Researcher: The target is molybdopterin-guanine dinucleotide biosynthesis protein B from Peribacillus: MTAIFQICGFQNSGKTTLLTALIQALKDKGVESAVIKHHGHGGPLAVRENQKDSEKYLQAGAVVSLAAGRRDLQLLANVKEWDLERKIQFMSFFNPDLILIEGYKYEKYPKAVLLKNKEDAALIDETLNVKAAVYWPEAEEGLIQKKVLSI

The starting design is a 75-residue minibinder: MPEIKVYVSGRVVEIESENGKKYKAFQFKDESDLENLAVVVYKGKDEEGNPEFYIFFVPKSEEKEFEKKIEKELK

Co-folded model of the target and the binder:
Amino acid sequence: MTAIFQICGFQNSGKTTLLTALIQALKDKGVESAVIKHHGHGGPLAVRENQKDSEKYLQAGAVVSLAAGRRDLQLLANVKEWDLERKIQFMSFFNPDLILIEGYKYEKYPKAVLLKNKEDAALIDETLNVKAAVYWPEAEEGLIQKKVLSI
Amino acid sequence: MPEIKVYVSGRVVEIESENGKKYKAFQFKDESDLENLAVVVYKGKDEEGNPEFYIFFVPKSEEKEFEKKIEKELK
């Protein structure tokens, strides 16, 4: 099984910046990563111009379309309600060392949480398996801070 | 499933939630600090040879010294 790590936080909490930094650090150490992002609004995903033929195939009734180039793959799929575990299983086909998940805050996997505002502090208690937090000063009003520690 | 070990270094505080759970956290001083957070990764193996990952959140100014320290300690 591939290792799984989540980064959770509300909109504009710095998730993309932190996730990008993590991907780069992993790459620098020869660790191959895959990324799953939760699409929080539930509407359809945008389709890029170079994916229009594949979209036509899905509209005609195909459940999945794979366009293969020399160095890349583009996949569009119209799947019924995959849960996160099934998405992880799919991404594991690419044999990554680690799957990074942006969002899915109620899932069980090890995670870091990003807290930007005092209202975000509730996220610590709402989520499972929090290994670390990253927080801005505005979030301090929602937290009980004991002391400064070093590792 | 390979284990992920996560640590926070540098500007570490202990925070306590309303439910009494305690966590180690990296504290930003302001919004410009987001660019000053570095992530250091170490890929290791446990005693059985299974892969394990260490993820460290550290101040960017300390990143290089921290990497050297972890390379020695975790080999």
């Amino acid at each position: 099984m591939t290792a799984i790590f989540q980064i959770c936080g509300f909109q504009n909490s710095g998730k993309t910046t932190l996730l990008t930094a993590l991907i780069q650090a992993l790459k620098d150490k020869g660790v191959e990563s895959a990324v799953i992002k939760h699409h929080g609004h539930g509407g359809p995903l945008a389709v890029r111009e170079n994916q229009k033929d594949s979209e036509k195939y899905l509209q005609a009734g195909a459940v999945v379309s794979l366009a293969a180039g020399r160095r890349d793959l583009q996949l569009l799929a119209n799947v019924k309600e995959w849960d996160l575990e099934r998405k992880i299983q799919f991404m594991s086909f690419f044999n990554p060392d680690l799957i990074l998940i942006e969002g899915y805050k109620y899932e069980k996997y090890p995670k870091a949480v990003l807290l930007k505002n005092k209202e975000d502090a509730a996220l610590i208690d709402e989520t499972l398996n929090v290994k670390a937090a990253v927080y801005w000063p505005e979030a301090e009003e929602g937290l009980i801070q004991k002391k400064v520690l070093s590792i | 499933m390979p284990e992920i070990k996560v640590y926070v270094s540098g500007r570490v505080v202990e925070i306590e939630s309303e439910n009494g759970k305690k966590y180690k956290a990296f504290q930003f001083k302001d919004e410009s600090d987001l660019e000053n957070l570095a992530v250091v990764v170490y890929k290791g193996k446990d005693e059985e040879g299974n892969p394990e990952f260490y993820i460290f959140f550290v101040p960017k100014s300390e990143e290089k010294e921290f990497e050297k320290k972890i390379e020695k300690e975790l080999k």

Where does it sit?

Modeller: Its third strand pairs with the target strand at Ala133 and Tyr135, while its sheet covers target residues including Phe5, Leu18, Leu22 and Ala25. All structures and outcomes here are computed, and none is measured.

Researcher: The first candidate changes proline 2 to glutamate, in a binder loop touching target Met1, Thr2 and Ala3. Does predicted binding rise?

Modeller: No, it stays about flat, so the baseline stands. Glu2 loses Thr2 but hydrogen-bonds to the target's Ala3 backbone, perhaps an even trade.

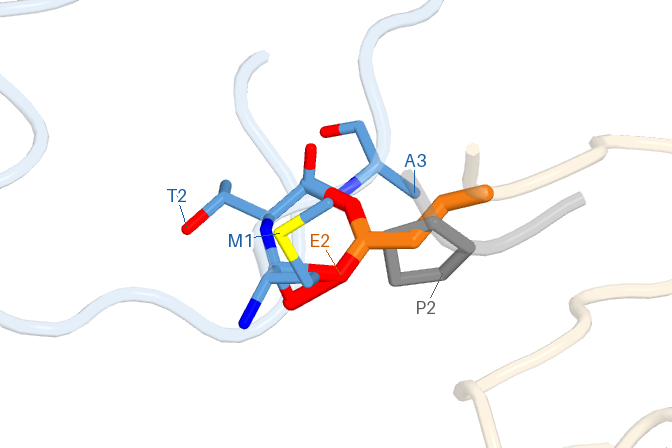
Proline 2 to glutamate beside Met1, Thr2 and Ala3, with the old side chain gray, the new one orange and target residues blue. Dashes in these pictures mark polar contacts in a single prediction; the text counts only contacts that most of the models share.

Researcher: Binder Phe53, in strand 5, rests against target Ala3, Val31, Asp97 and Leu98. Does phenylalanine 53 to arginine make a better predicted binder?

Modeller: No, a worse one, with no reliable placement on the target. This mostly hydrophobic patch probably resists burying a charge.

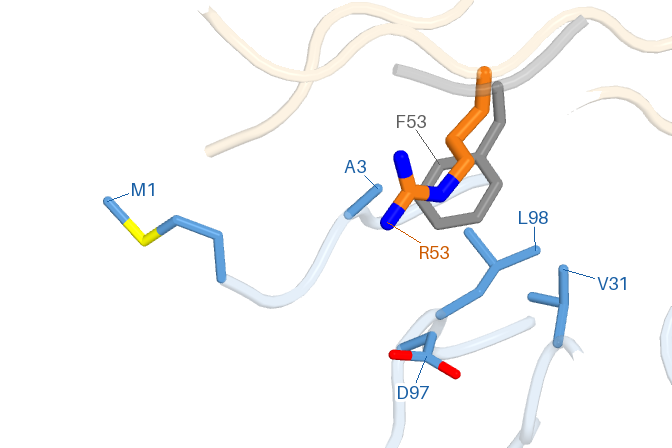
Phenylalanine 53 to arginine, with target Ala3, Val31, Asp97 and Leu98.

Researcher: Binder Glu67, in helix 2, only grazes target Lys29. Is glutamate 67 to alanine predicted to be beneficial, detrimental or neutral?

Modeller: Strongly detrimental, and the binding arrangement becomes uncertain. So faint a contact doesn't explain so large a loss.

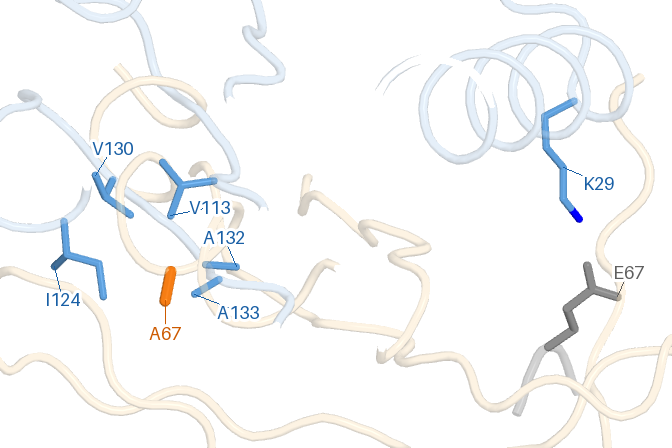
Glutamate 67 to alanine, laid onto the earlier design's pose, with target Lys29.

Researcher: In strand 2, binder Glu16 has a backbone hydrogen bond and packing with target Ile144, plus a salt bridge to Lys146. Should I prioritize glutamate 16 to leucine?

Modeller: No particular reason; predicted binding is essentially unchanged, and Glu16 stays. Leu16 holds no lasting contact, suggesting those interactions contribute little.

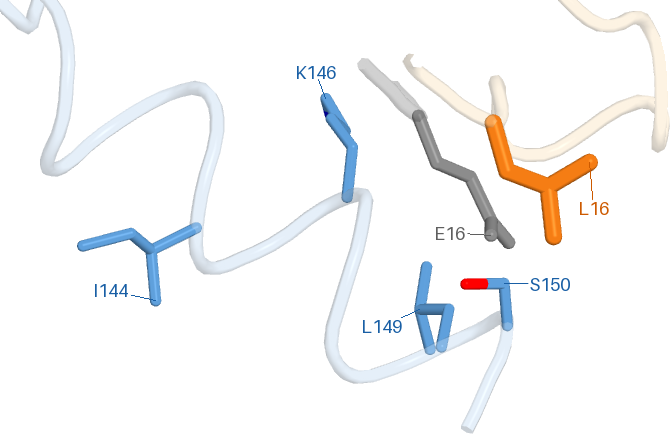
Glutamate 16 to leucine, with target Ile144 and Lys146.

Researcher: On the same strand, binder Val13 touches target Tyr135. Determine whether modelled binding rises after valine 13 to leucine.

Modeller: No, it stays about level, so we keep valine. Leucine also meets Tyr135, though binder Gln27 loses its hydrogen bond to that residue. Either aliphatic side chain seems adequate.

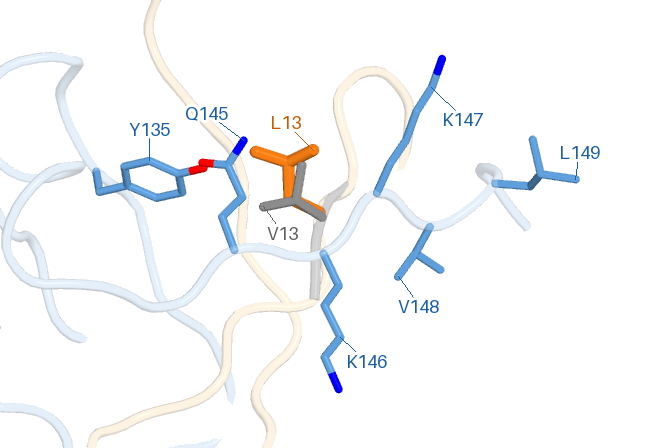
Valine 13 to leucine, with target Tyr135.

Researcher: Next door, binder Glu14 lies against target Lys146, sharing a backbone hydrogen bond. Does glutamate 14 to aspartate improve the predicted binder?

Modeller: Yes, and it becomes the baseline. Asp14 keeps that bond and leans on target Val148 instead. Binder Val41 gains target Lys29, while binder Gln27 and Lys43 lose their bonds to target Glu140 and Asp97. The shorter side chain may fit better, but these mixed shifts leave the cause unclear.

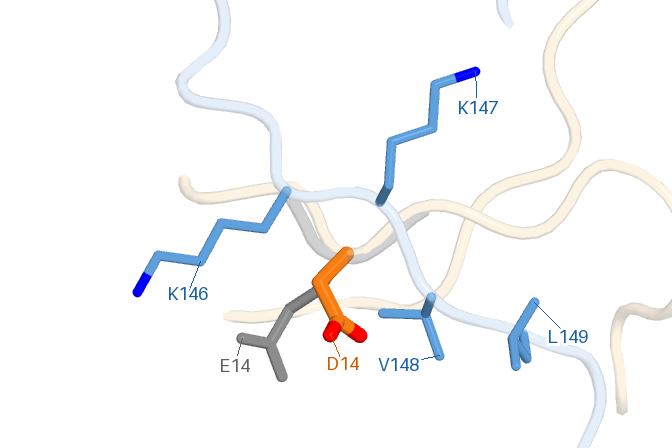
Glutamate 14 to aspartate, with target Lys146 and Val148.

Researcher: Binder Glu71, in helix 2, forms a salt bridge with target Lys29. Which label do the predictions give glutamate 71 to threonine?

Modeller: Detrimental. Threonine, short and uncharged, makes no persistent contact, and binder Phe53 slips off target Leu98. Losing the charge pair is the likely cost.

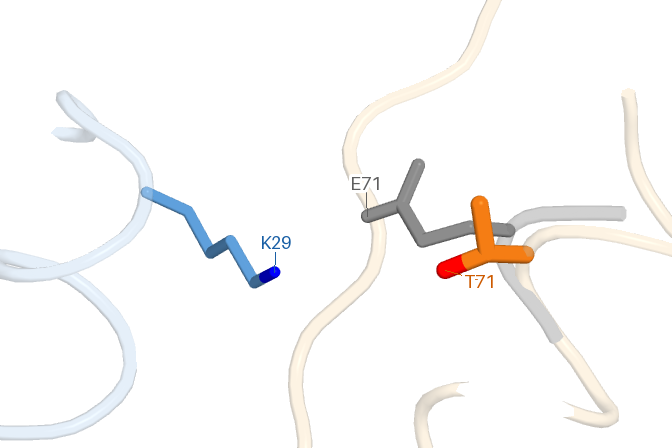
Glutamate 71 to threonine, with target Lys29.

Researcher: Binder Glu16 still touches target Ile144 and shares a backbone hydrogen bond with it. Should I prioritize glutamate 16 to tryptophan?

Modeller: No, deprioritize it; predicted binding falls. Trp16 moves to target Lys147, and contacts elsewhere come and go. Leucine gives up Ile144 without penalty, so the ring's bulk is the likelier problem.

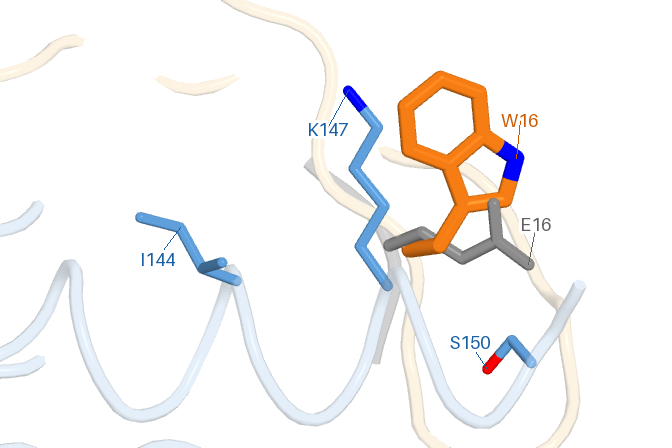
Glutamate 16 to tryptophan, with target Ile144 and Lys147.

Researcher: Binder Gln27, in strand 3, lies against target Tyr135 and hydrogen-bonds to it. Does expected binding rise after glutamine 27 to valine?

Modeller: No, it falls sharply, leaving no trustworthy pose. Valine probably lacks the reach and polar group this spot needs.

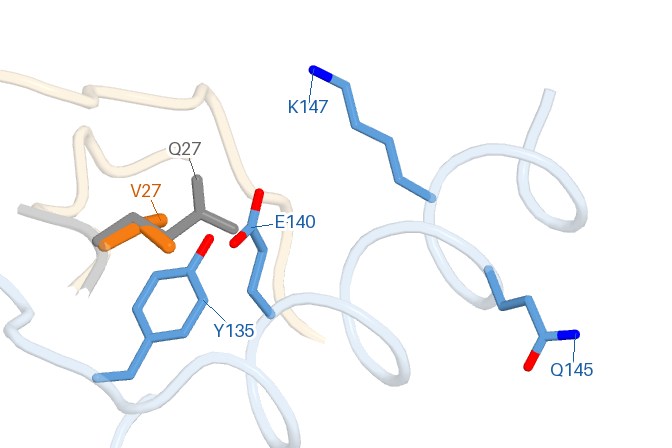
Glutamine 27 to valine, with target Tyr135 and Glu140.

Researcher: In the following loop, binder Phe28 contacts target Val134, Tyr135 and Trp136, with a backbone hydrogen bond to Tyr135. Does phenylalanine 28 to leucine make a better predicted binder?

Modeller: Yes, and it joins Asp14 in the baseline. Leu28 keeps those contacts, and binder Gln27 regains target Glu140, though binder Ile4 loses target Ile4. A smaller hydrophobe may let this stretch settle more comfortably.

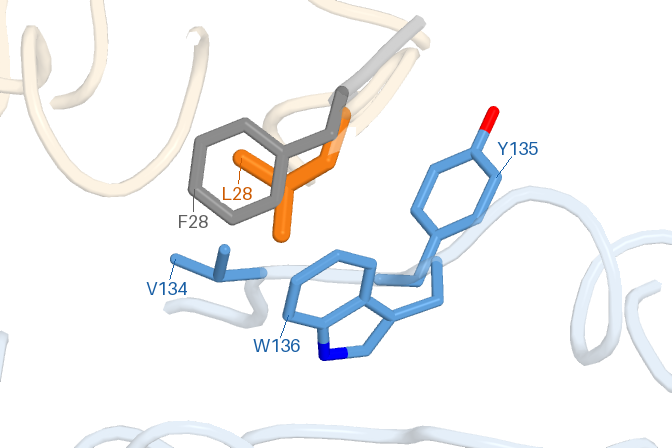
Phenylalanine 28 to leucine, with target Val134, Tyr135 and Trp136.

Researcher: Binder Phe26, in strand 3, makes backbone hydrogen bonds with target Ala133 and Tyr135. Choose a predicted label for phenylalanine 26 to tyrosine.

Modeller: Beneficial, so it is carried forward too. Tyr26 preserves the pairing and adds packing against target Val134, which plausibly accounts for the gain. Its hydroxyl shows no bond to the target.

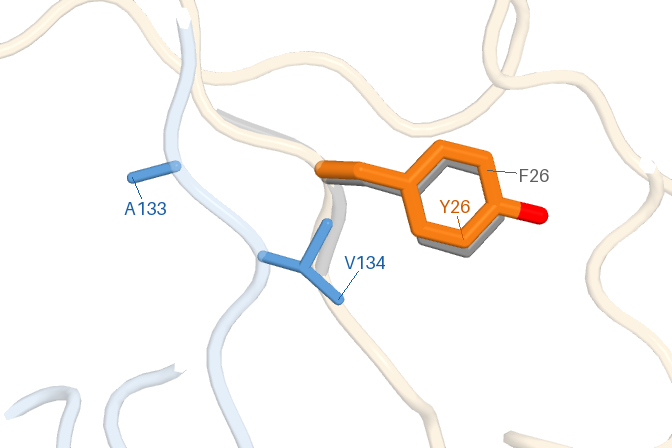
Phenylalanine 26 to tyrosine, with target Ala133 and Val134.

Researcher: Binder Val41, in strand 4, sits against target Ala25, Leu26 and Lys29. Should I prioritize valine 41 to glutamate?

Modeller: No; predicted binding drops steeply. Glu41 forms a salt bridge with Lys29 but abandons Ala25 and Leu26, and binder Val39 loses target Ala21 and Leu22. The charge pair and new contacts nearby apparently cannot replace that hydrophobic fit.

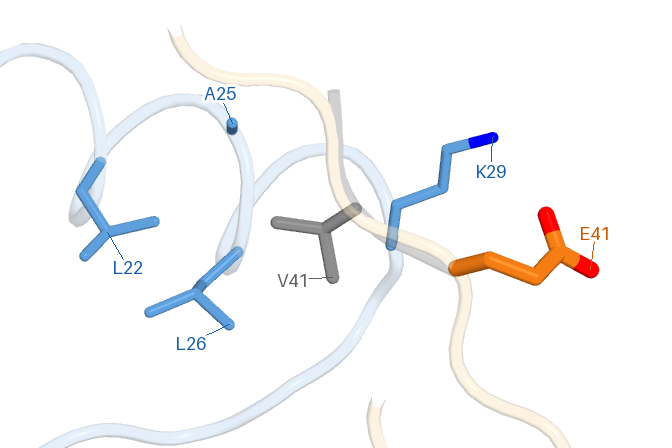
Valine 41 to glutamate, with target Leu22, Ala25, Leu26 and Lys29.

Researcher: Binder Tyr23, in strand 3, rests on target Ile124 and Val130. Determine whether computed binding rises after tyrosine 23 to phenylalanine.

Modeller: No, it stays about flat, and tyrosine remains. Phe23 adds target Ala132 and Ala133, while binder Phe57 loses Ala132. The hydroxyl appears dispensable.

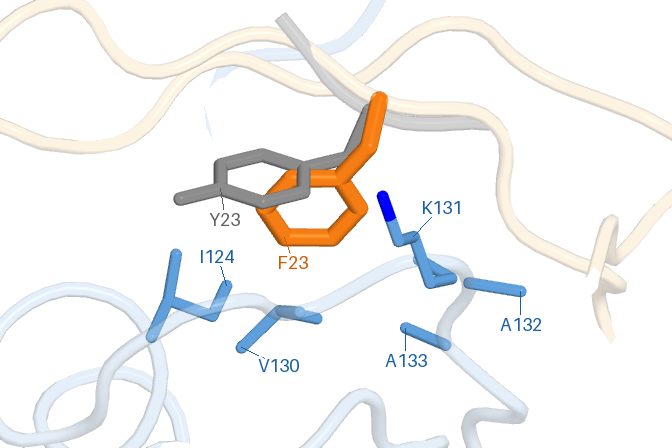
Tyrosine 23 to phenylalanine, with target Ile124, Val130, Ala132 and Ala133.

Researcher: Binder Leu37, in strand 4, touches target Val134. Does leucine 37 to tryptophan make a better predicted binder?

Modeller: No, a far worse one. Trp37 also reaches target Leu18, but binder Val41, Phe53 and Phe57 lose target Lys29, Leu98 and Ala112, respectively. The large ring may wedge the sheet away.

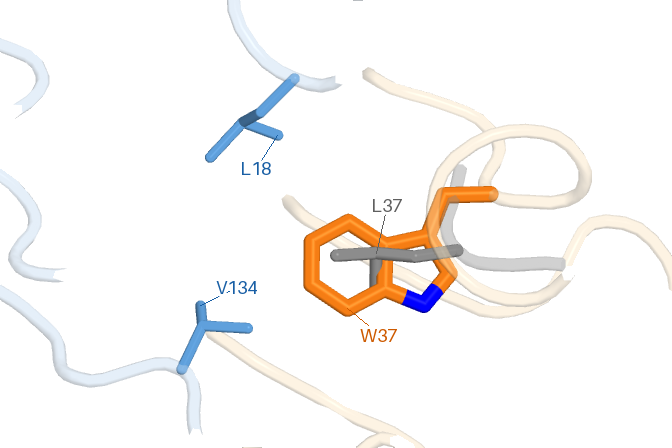
Leucine 37 to tryptophan, with target Leu18 and Val134.

Researcher: Binder Leu28 covers target Val134, Tyr135 and Trp136. Is leucine 28 to isoleucine expected to be beneficial, detrimental or neutral?

Modeller: Detrimental. Ile28 keeps the backbone hydrogen bond to Tyr135 but stops packing against it, as both leucine and phenylalanine do. Branching nearer the backbone may be responsible. A salt bridge from binder Glu67 to target Lys29 also disappears.

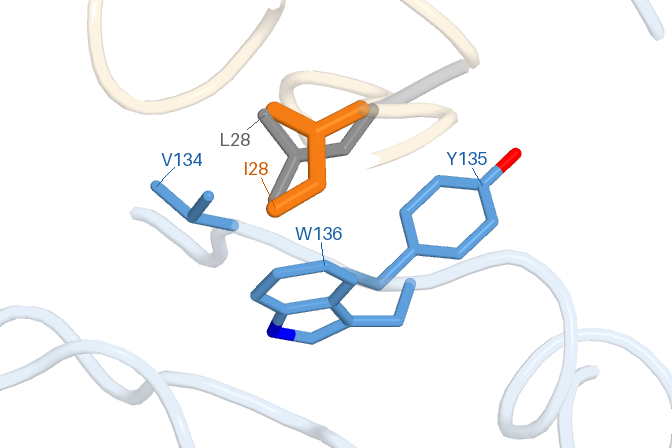
Leucine 28 to isoleucine, with target Val134, Tyr135 and Trp136.

Researcher: Binder Glu16 now only brushes target Lys146. Should I prioritize glutamate 16 to aspartate?

Modeller: No particular reason; predicted binding hardly moves, so the baseline holds. Asp16 is just as loosely engaged, consistent with a peripheral position.

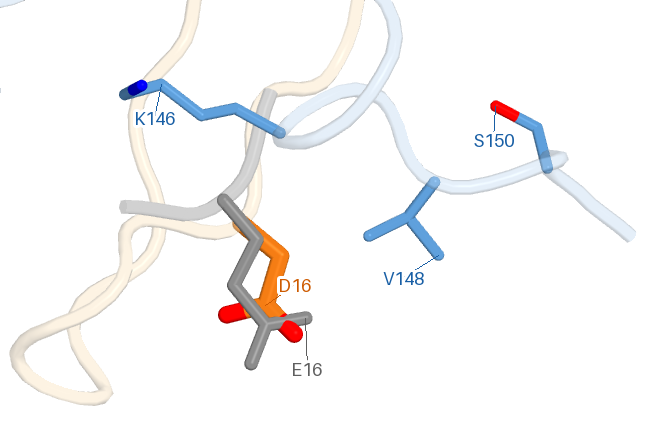
Glutamate 16 to aspartate, with target Lys146.

Researcher: Which design comes out best?

Modeller: The one carrying Asp14, Tyr26 and Leu28, with a confidently modelled interface and far better predicted binding than the start: MPEIKVYVSGRVVDIESENGKKYKAYQLKDESDLENLAVVVYKGKDEEGNPEFYIFFVPKSEEKEFEKKIEKELK

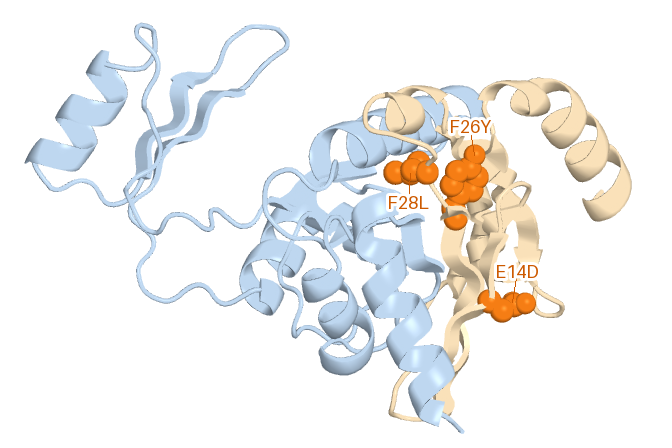
The final complex, target pale blue and binder pale orange, with side chains that differ from the start as orange spheres.

Researcher: What does this target want from a binder?

Modeller: The predictions favor backbone pairing with target Ala133 and Tyr135, supported by binder Tyr26, polar Gln27 and Leu28, with either phenylalanine or tyrosine at 23. They prefer aspartate at 14, although it holds no steady contact in the final model.

They also favor a hydrophobic binder sheet: Leu37 against target Val134, Val41 against the helix at Ala25 and Leu26, and Phe53 against Val31 and Leu98. Target Lys29 is best met by binder Glu67 and Glu71. Binder positions 2, 13 and 16 allow some variation. The predictions argue against charge at 41 or 53, tryptophan at 16 or 37, valine at 27, isoleucine at 28, and removing the acid at 67 or 71.